A tryptophan on a helix, with isoleucines and a glutamine for neighbours, is the landmark of today's binding site. It belongs to a Cytophaga protein annotated as containing a co-chaperone DjlA N-terminal domain, and our binder is a nanobody of 113 residues.

Here is the target: MLTLFATKKTQTHKSHIMNLVQLAKADGKISKSESGLLIKIGERNGVSAEEVFEMVDASDDFFYKKPETDEQRFDQLYDLVEMMRIDGEVSPKEVAYTIGIAEKMGIRKAVAWILIQSIVEGQSLGKSRKALKHKAAEYLFI

And here is the starting nanobody: QVQLQESGGGLVQAGGSLRLSCAASGNTEYFAHVGWYRQAPGKEREFVAAIDGDDDTAYADSVKGRFTISRDNAKNTVYLQMNSLKPEDTAVYYCASYLFRYWGQGTQVTVSS

This is the structural model for those sequences.
């Protein structure tokens, strides 16, 4: 009973971390800053540093479980944007890759693009995740 | 980098139509995902419509059914066809690409009663 509920929540959190790992690996080896961010996001999601390192080295034999709510989709997309931007400059390839991950999470491509732009602008302006999540509700119903 | 230029704005009576264009020059990798935004005097900029690199589209509720965004890749141009215009559509319209890094200069749309 508790194992089933914990397994579903754990699978969603591990799926999120795997998306972040795939994004970090998109241009080759994961940098030190990317590894640090992966570990921090892992800790917030109940995924240990050891599990994160295993995901970095592993093949794709992991069952993916996408987020079930728009709030979860936003929170996961926010972390993906943070990862995309951690090394400074963002290439068109990284934007396209992040949009592809968002689509796998259940966000239409045009909507993902709007949300990514809003998150990038908001992070640059120092707005909180909570403020940006509240604003994003206006875009998610379009 | 890419440069964006809007055109097609003007004065039109309510119920009329306009077609805005956003033409890109330079590195068109930065023009794959394009959005139209508008800003009326004293108001915050608001989203109007977007088109992605695979031609998926999204619209603000206030313009759904009246506005259509489209793309002509041969001309590196994105269009906003605006039908059934209302006075509340009056604003400066901007196209933007690449994480709000590239903006056009804006084109004024004025809808009179």
């Amino acid at each position: 009973m508790l194992t089933l509920f914990a397994t579903k929540k754990t699978q969603t959190h591990k799926s999120h971390i795997m998306n972040l790992v795939q994004l970090a690996k998109a241009d080759g080896k994961i940098s030190k800053s990317e590894s640090g961010l992966l570990i921090k996001i892992g800790e917030r999601n109940g995924v240990s540093a050891e599990e994160v390192f295993e995901m970095v080295d592993a093949s794709d034999d992991f069952f993916y479980k996408k987020p079930e709510t728009d709030e979860q989709r936003f929170d996961q997309l926010y972390d993906l944007v943070e990862m995309m931007r951690i090394d400074g400059e963002v290439s068109p390839k990284e934007v396209a890759y992040t949009i592809g991950i968002a689509e796998k999470m259940g966000i239409r491509k045009a909507v993902a693009w709007i949300l990514i732009q809003s998150i990038v602008e908001g992070q640059s302006l120092g707005k909180s995740r909570k403020a940006l999540k509240h604003k994003a509700a206006e875009y998610l119903f379009i | 980098q890419v440069q964006l230029q809007e055109s097609g704005g003007g004065l039109v009576q309510a119920g009329g139509s306009l077609r805005l264009s956003c033409a890109a020059s330079g590195n068109t990798e930065y023009f794959a995902h394009v959005g139209w935004y508008r800003q009326a005097p004293g108001k915050e900029r608001e989203f109007v419509a977007a088109i992605d690199g695979d031609d998926d589209t999204a619209y603000a509720d206030s313009v759904k059914g009246r506005f259509t965004i489209s793309r002509d890749n041969a001309k590196n141009t994105v269009y906003l066809q605006m039908n059934s215009l209302k006075p509340e559509d009056t604003a400066v319209y901007y196209c933007a690409s690449y994480l709000f890094r590239y903006w056009g200069q804006g084109t004024q749309v004025t809808v009179s009663s």

Numbering runs sequentially along each chain, without an antibody scheme. Every structure and binding effect we discuss is a computed estimate that only experiments could confirm.

Our tryptophan is the target's W113. The nanobody's CDR2 lies beside it, near target R108, K109 and A110, while CDR3 stretches from target V90 across to Q117 and E121. Each candidate is made from, and compared with, the best design so far, which we call the baseline.

We begin in CDR2 with D56→T, and predicted affinity decreases sharply. The aspartate forms a salt bridge with target R108, rests against A110 and hydrogen-bonds to its backbone. Threonine has no negative charge to offer the arginine, which is a likely reason. The candidate has no reliable modelled pose, so we can only reason from what is taken away.

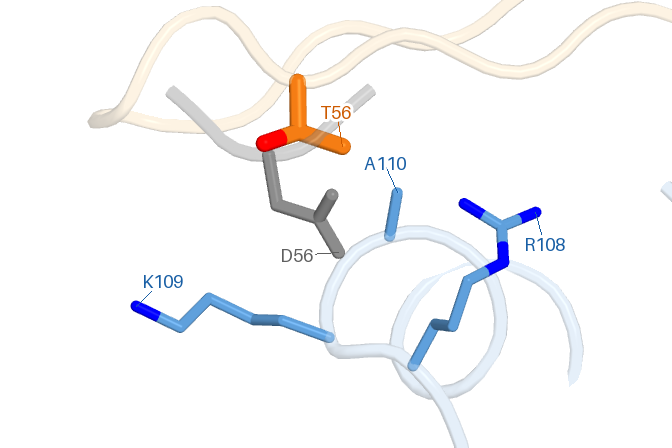
D56→T near target R108, K109 and A110, with the old side chain gray, the new one orange and target residues blue. Throughout, dashed lines are the polar contacts of just the one model drawn; some don't hold up in repeat predictions, and the text doesn't count them.

Next comes G53→Y + F100→S, and predicted affinity decreases by a wide margin. G53, in CDR2, has no consistent contact with the target, whereas F100, in CDR3, lies against target Q117 and E121. Serine gives up that broad surface, and tyrosine adds bulk where glycine allows backbone freedom. With the binding geometry unresolved, either could be responsible.

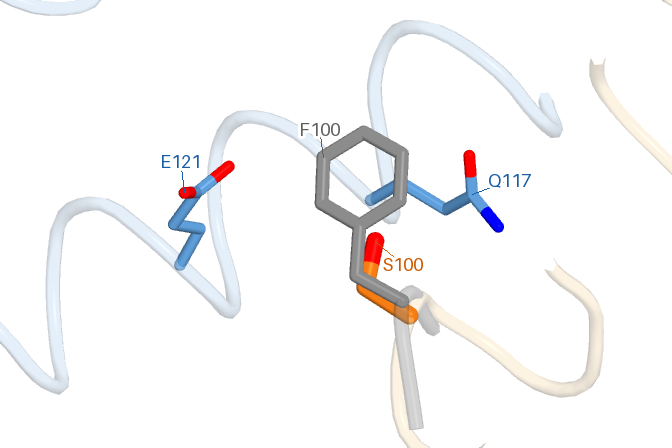
F100→S beside target Q117 and E121.

With H33→I + Y98→T, we see a large decrease in predicted affinity. H33, in CDR1, touches target I99 and W113. Y98, in CDR3, covers target S91 and P92 and hydrogen-bonds to the V90 backbone. Threonine may be too short to make that bond, and isoleucine trades a flat polar ring for a branched hydrocarbon. No dependable pose emerges to separate these effects.

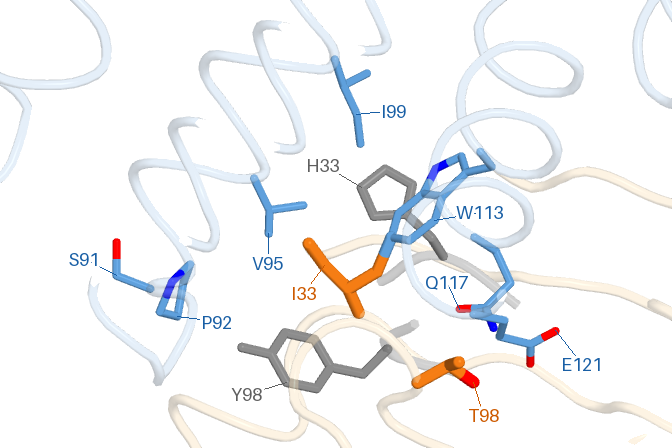
H33→I + Y98→T among target S91, P92, I99 and W113.

Now take F100→S alone: predicted affinity decreases. The pose is uncertain, but the phenyl ring evidently contributes, probably by covering the hydrocarbon stems of target Q117 and E121. Even polar residues offer some nonpolar surface. The decrease is smaller than with G53→Y included, which suggests the tyrosine carries its own cost.

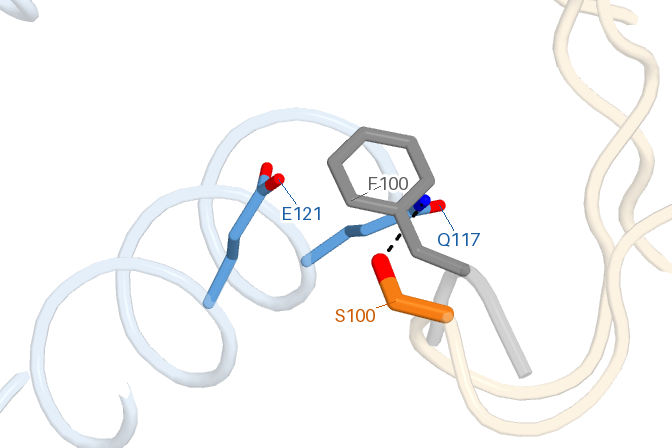
F100→S with target Q117 and E121.

For V34→I + A50→L, predicted affinity decreases steeply. V34, in CDR1, only grazes target W113, while A50, in CDR2, sits against W113 and I114. Both edits enlarge a side chain, and where a methyl group already reaches the target, leucine may not fit. Crowding remains an inference, since this candidate cannot be placed with confidence.

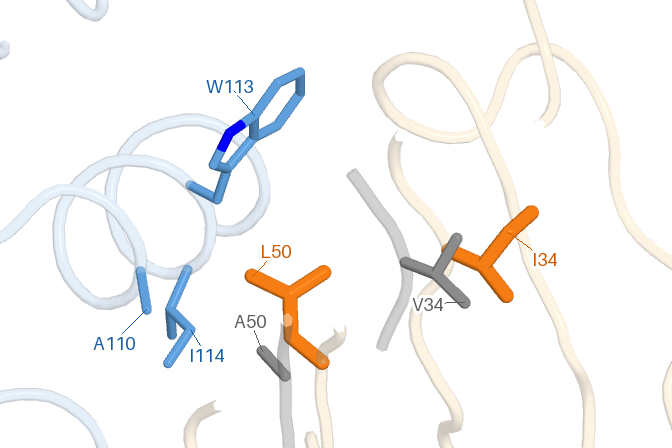
V34→I + A50→L near target A110, W113 and I114.

Elsewhere in CDR1, Y30→M decreases predicted affinity. The tyrosine leans on target P92, and aromatic rings make good partners for proline. Flexible methionine lacks that flat face, a plausible explanation, although we have no trustworthy pose to check it against.

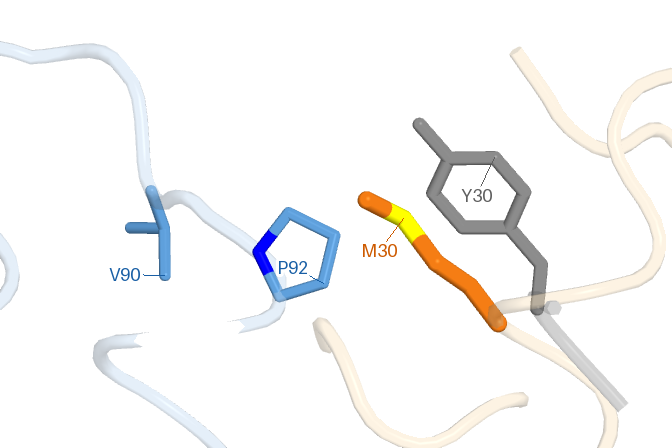
Y30→M near target V90 and P92.

Combine H33→N + F100→R, and the decrease in predicted affinity is large. Asparagine shrinks the side chain facing target I99 and W113, and arginine replaces the ring lying on Q117 and E121. You might imagine a new salt bridge to E121, but no credible pose appears to support one. Losing the ring is a reasonable suspect, given the serine result, though this pair cannot establish it.

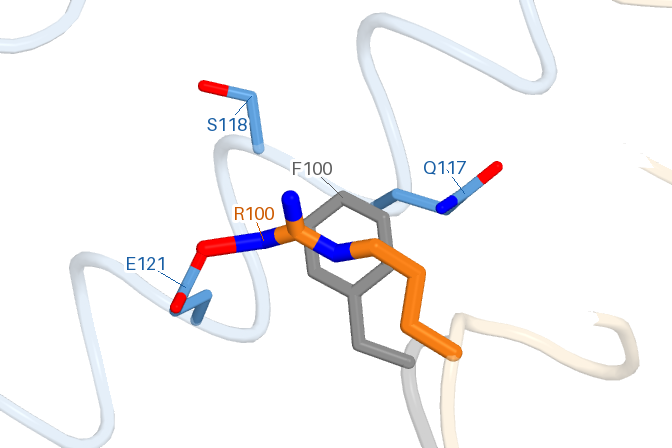
F100→R beside target Q117, S118 and E121.

We turn to D52→E + Y98→H, and predicted affinity increases. In CDR2, D52 touches only target K109, while the longer glutamate also reaches I99 and A110. In CDR3, histidine preserves tyrosine's hydrogen bond to the target V90 backbone and its contacts with S91 and P92. Elsewhere, binder L99 gains contact with target M84, and binder D54 loses its salt bridge to K109. The added reach may help, but neither edit can take the credit alone. Both go into the new baseline.

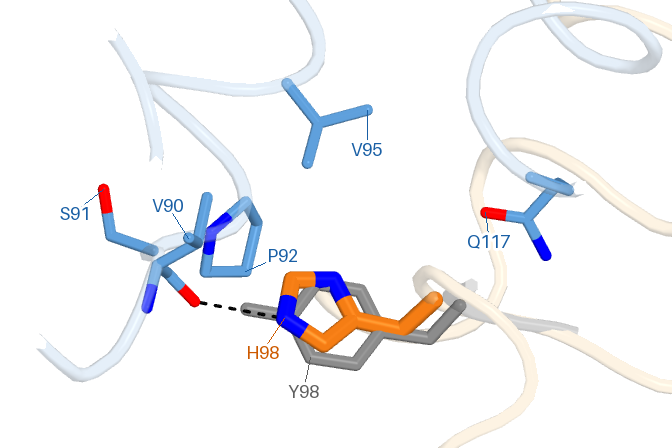
Y98→H with target V90, S91 and P92.

From there, H98→L brings a steep decrease in predicted affinity and leaves the pose undetermined. Leucine can neither hydrogen-bond to the target V90 backbone through its side chain nor lay a ring over S91 and P92. Tyrosine and histidine do both, so hydrophobic bulk alone seems insufficient here.

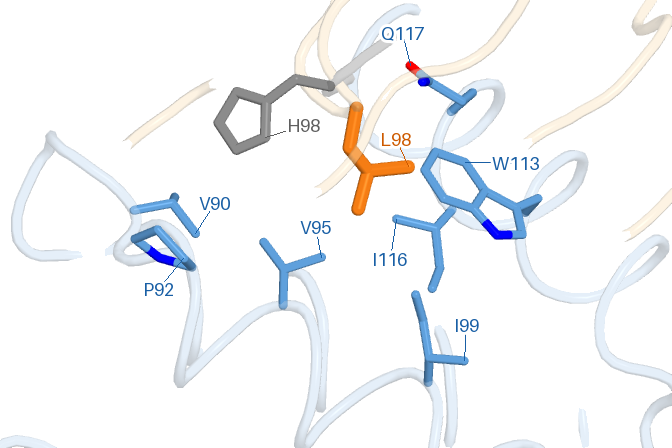
H98→L near target V90, P92 and V95.

What about H33→N by itself? Predicted affinity increases. Asparagine keeps the contact with target W113 but lets go of I99. Around it, binder D54 recovers its salt bridge to K109, and binder L99 now meets W113 while losing its M84 contact and its backbone hydrogen bond to Q117. Binder E52 also leaves target I99. The smaller residue may let the loops settle differently around the tryptophan, but this mix of gains and losses does not fully explain the result.

N33 joins the baseline. Its earlier pairing with F100→R now casts more suspicion on the arginine, although positions 52 and 98 have changed in between.

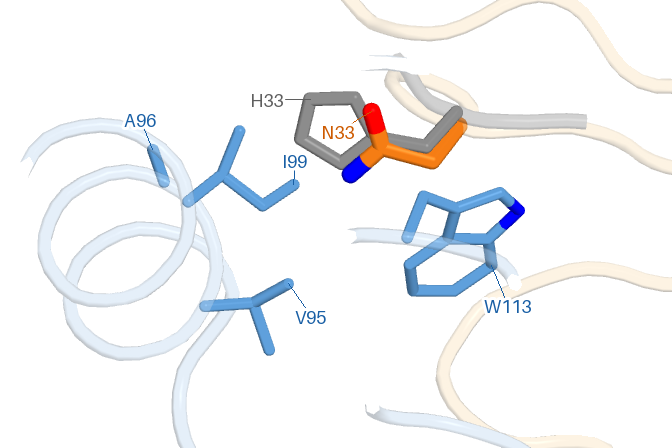
H33→N beside target V95, I99 and W113.

Predicted affinity decreases greatly with V34→A + A58→R. V34 brushes target W113, and A58, in CDR2, lightly touches R108, A110, I114 and I142. Trimming the valine could loosen the nanobody's own core, while the arginine puts a long, positive side chain near target R108. Without a convincing pose, both remain possibilities.

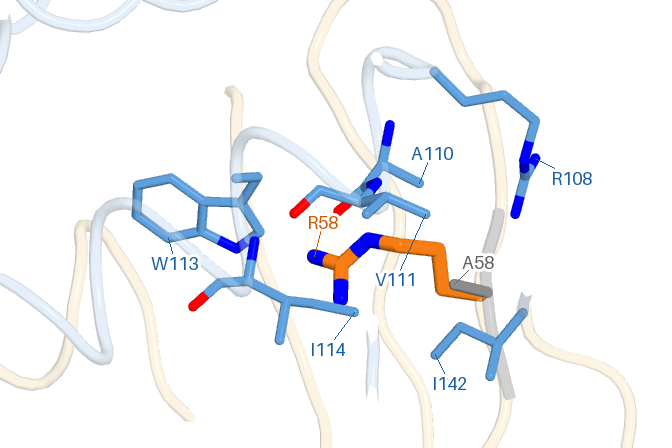
A58→R, laid onto the baseline's pose, near target R108, A110, I114 and I142.

Consider N33→P + E52→D, for which predicted affinity decreases substantially. Proline removes a backbone hydrogen-bond donor and constrains the chain beside target W113. Aspartate shortens the side chain that touches K109 and A110. The starting design accommodates aspartate, so proline is a natural suspect, but the edits come together and the complex is not reliably modelled.

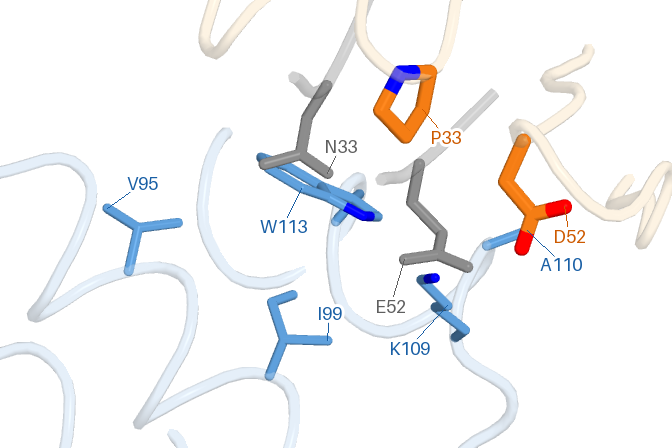
N33→P + E52→D near target K109, A110 and W113.

Back in CDR3, L99→F produces a large decrease in predicted affinity. The leucine nestles among target V90, V95, W113, Q117 and V120, a mostly hydrophobic pocket. Phenylalanine is hydrophobic too, but larger and flatter, and it yields no secure pose. Shape probably matters here.

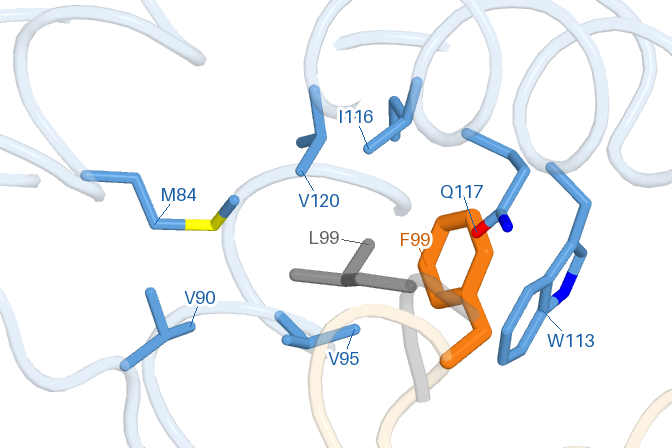
L99→F among target V90, V95, W113, Q117 and V120.

With A58→L + H98→F, predicted affinity decreases. Leucine turns alanine's glancing contacts into firmer ones with target A110, I114 and I142, and adds V111. Phenylalanine lies against target V90, S91, P92 and V95, but the hydrogen bond to the V90 backbone is gone. More contact, then, need not mean a better design. The missing bond would fit the H98→L result, though L58 may contribute too.

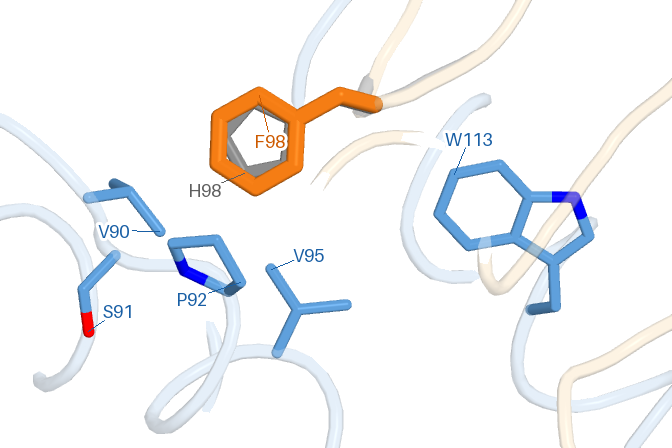
H98→F with target V90, S91, P92 and V95.

Under L99→H, predicted affinity decreases sharply, and the binding geometry is unclear. Histidine brings a polar ring to the pocket lined by target V90, V95, W113 and V120, where burying its nitrogens could be costly. Since phenylalanine also fares poorly, the common thread may be that a rigid ring cannot copy leucine's branched shape.

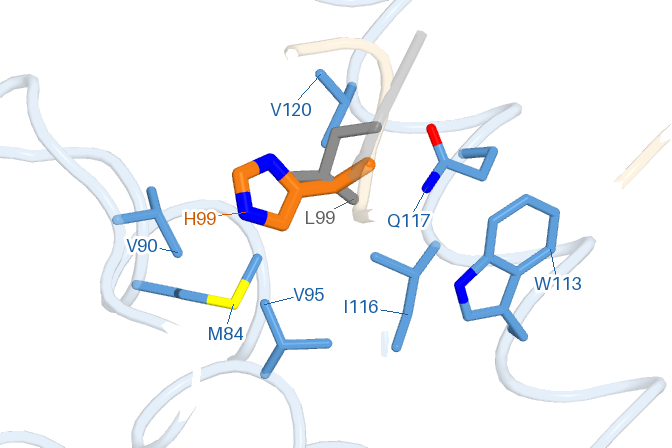
L99→H among target V90, V95, W113, Q117 and V120.

Our best design therefore carries H33→N + D52→E + Y98→H. Its predicted affinity shows a large increase over the starting nanobody, and its modelled interface is moderately confident.

Here is its sequence: QVQLQESGGGLVQAGGSLRLSCAASGNTEYFANVGWYRQAPGKEREFVAAIEGDDDTAYADSVKGRFTISRDNAKNTVYLQMNSLKPEDTAVYYCASHLFRYWGQGTQVTVSS

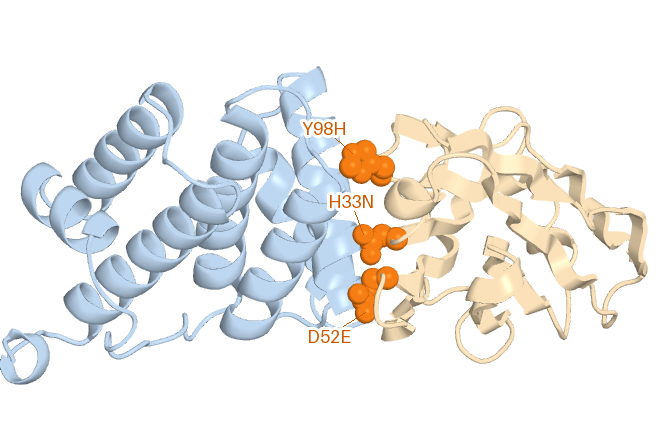
The final complex, with the target pale blue, the nanobody pale orange and side chains that differ from the start as orange spheres.

So what does this target want? In CDR3, the predictions favor a hydrogen-bonding ring at 98 for the target V90 backbone, leucine at 99 for the pocket beside W113, and phenylalanine at 100 over Q117 and E121. In CDR1, they favor tyrosine at 30 against target P92 and compact, polar asparagine at 33 against W113. In CDR2, they favor acidic side chains facing target R108 and K109, with D56 the clearest case and E52 supported only alongside H98.

Several modelled contacts go untested, among them binder Y37 with target Q117, binder R45 with E121, binder F47 with I114 and Y139, and binder R101 with E89. The predictions argue against removing the charge at 56, the hydrogen bond at 98 or the rings at 30 and 100, and against putting a ring at 99. More tentatively, since the evidence comes from paired edits, they favor avoiding proline at 33 and keeping positions 50, 53 and 58 small.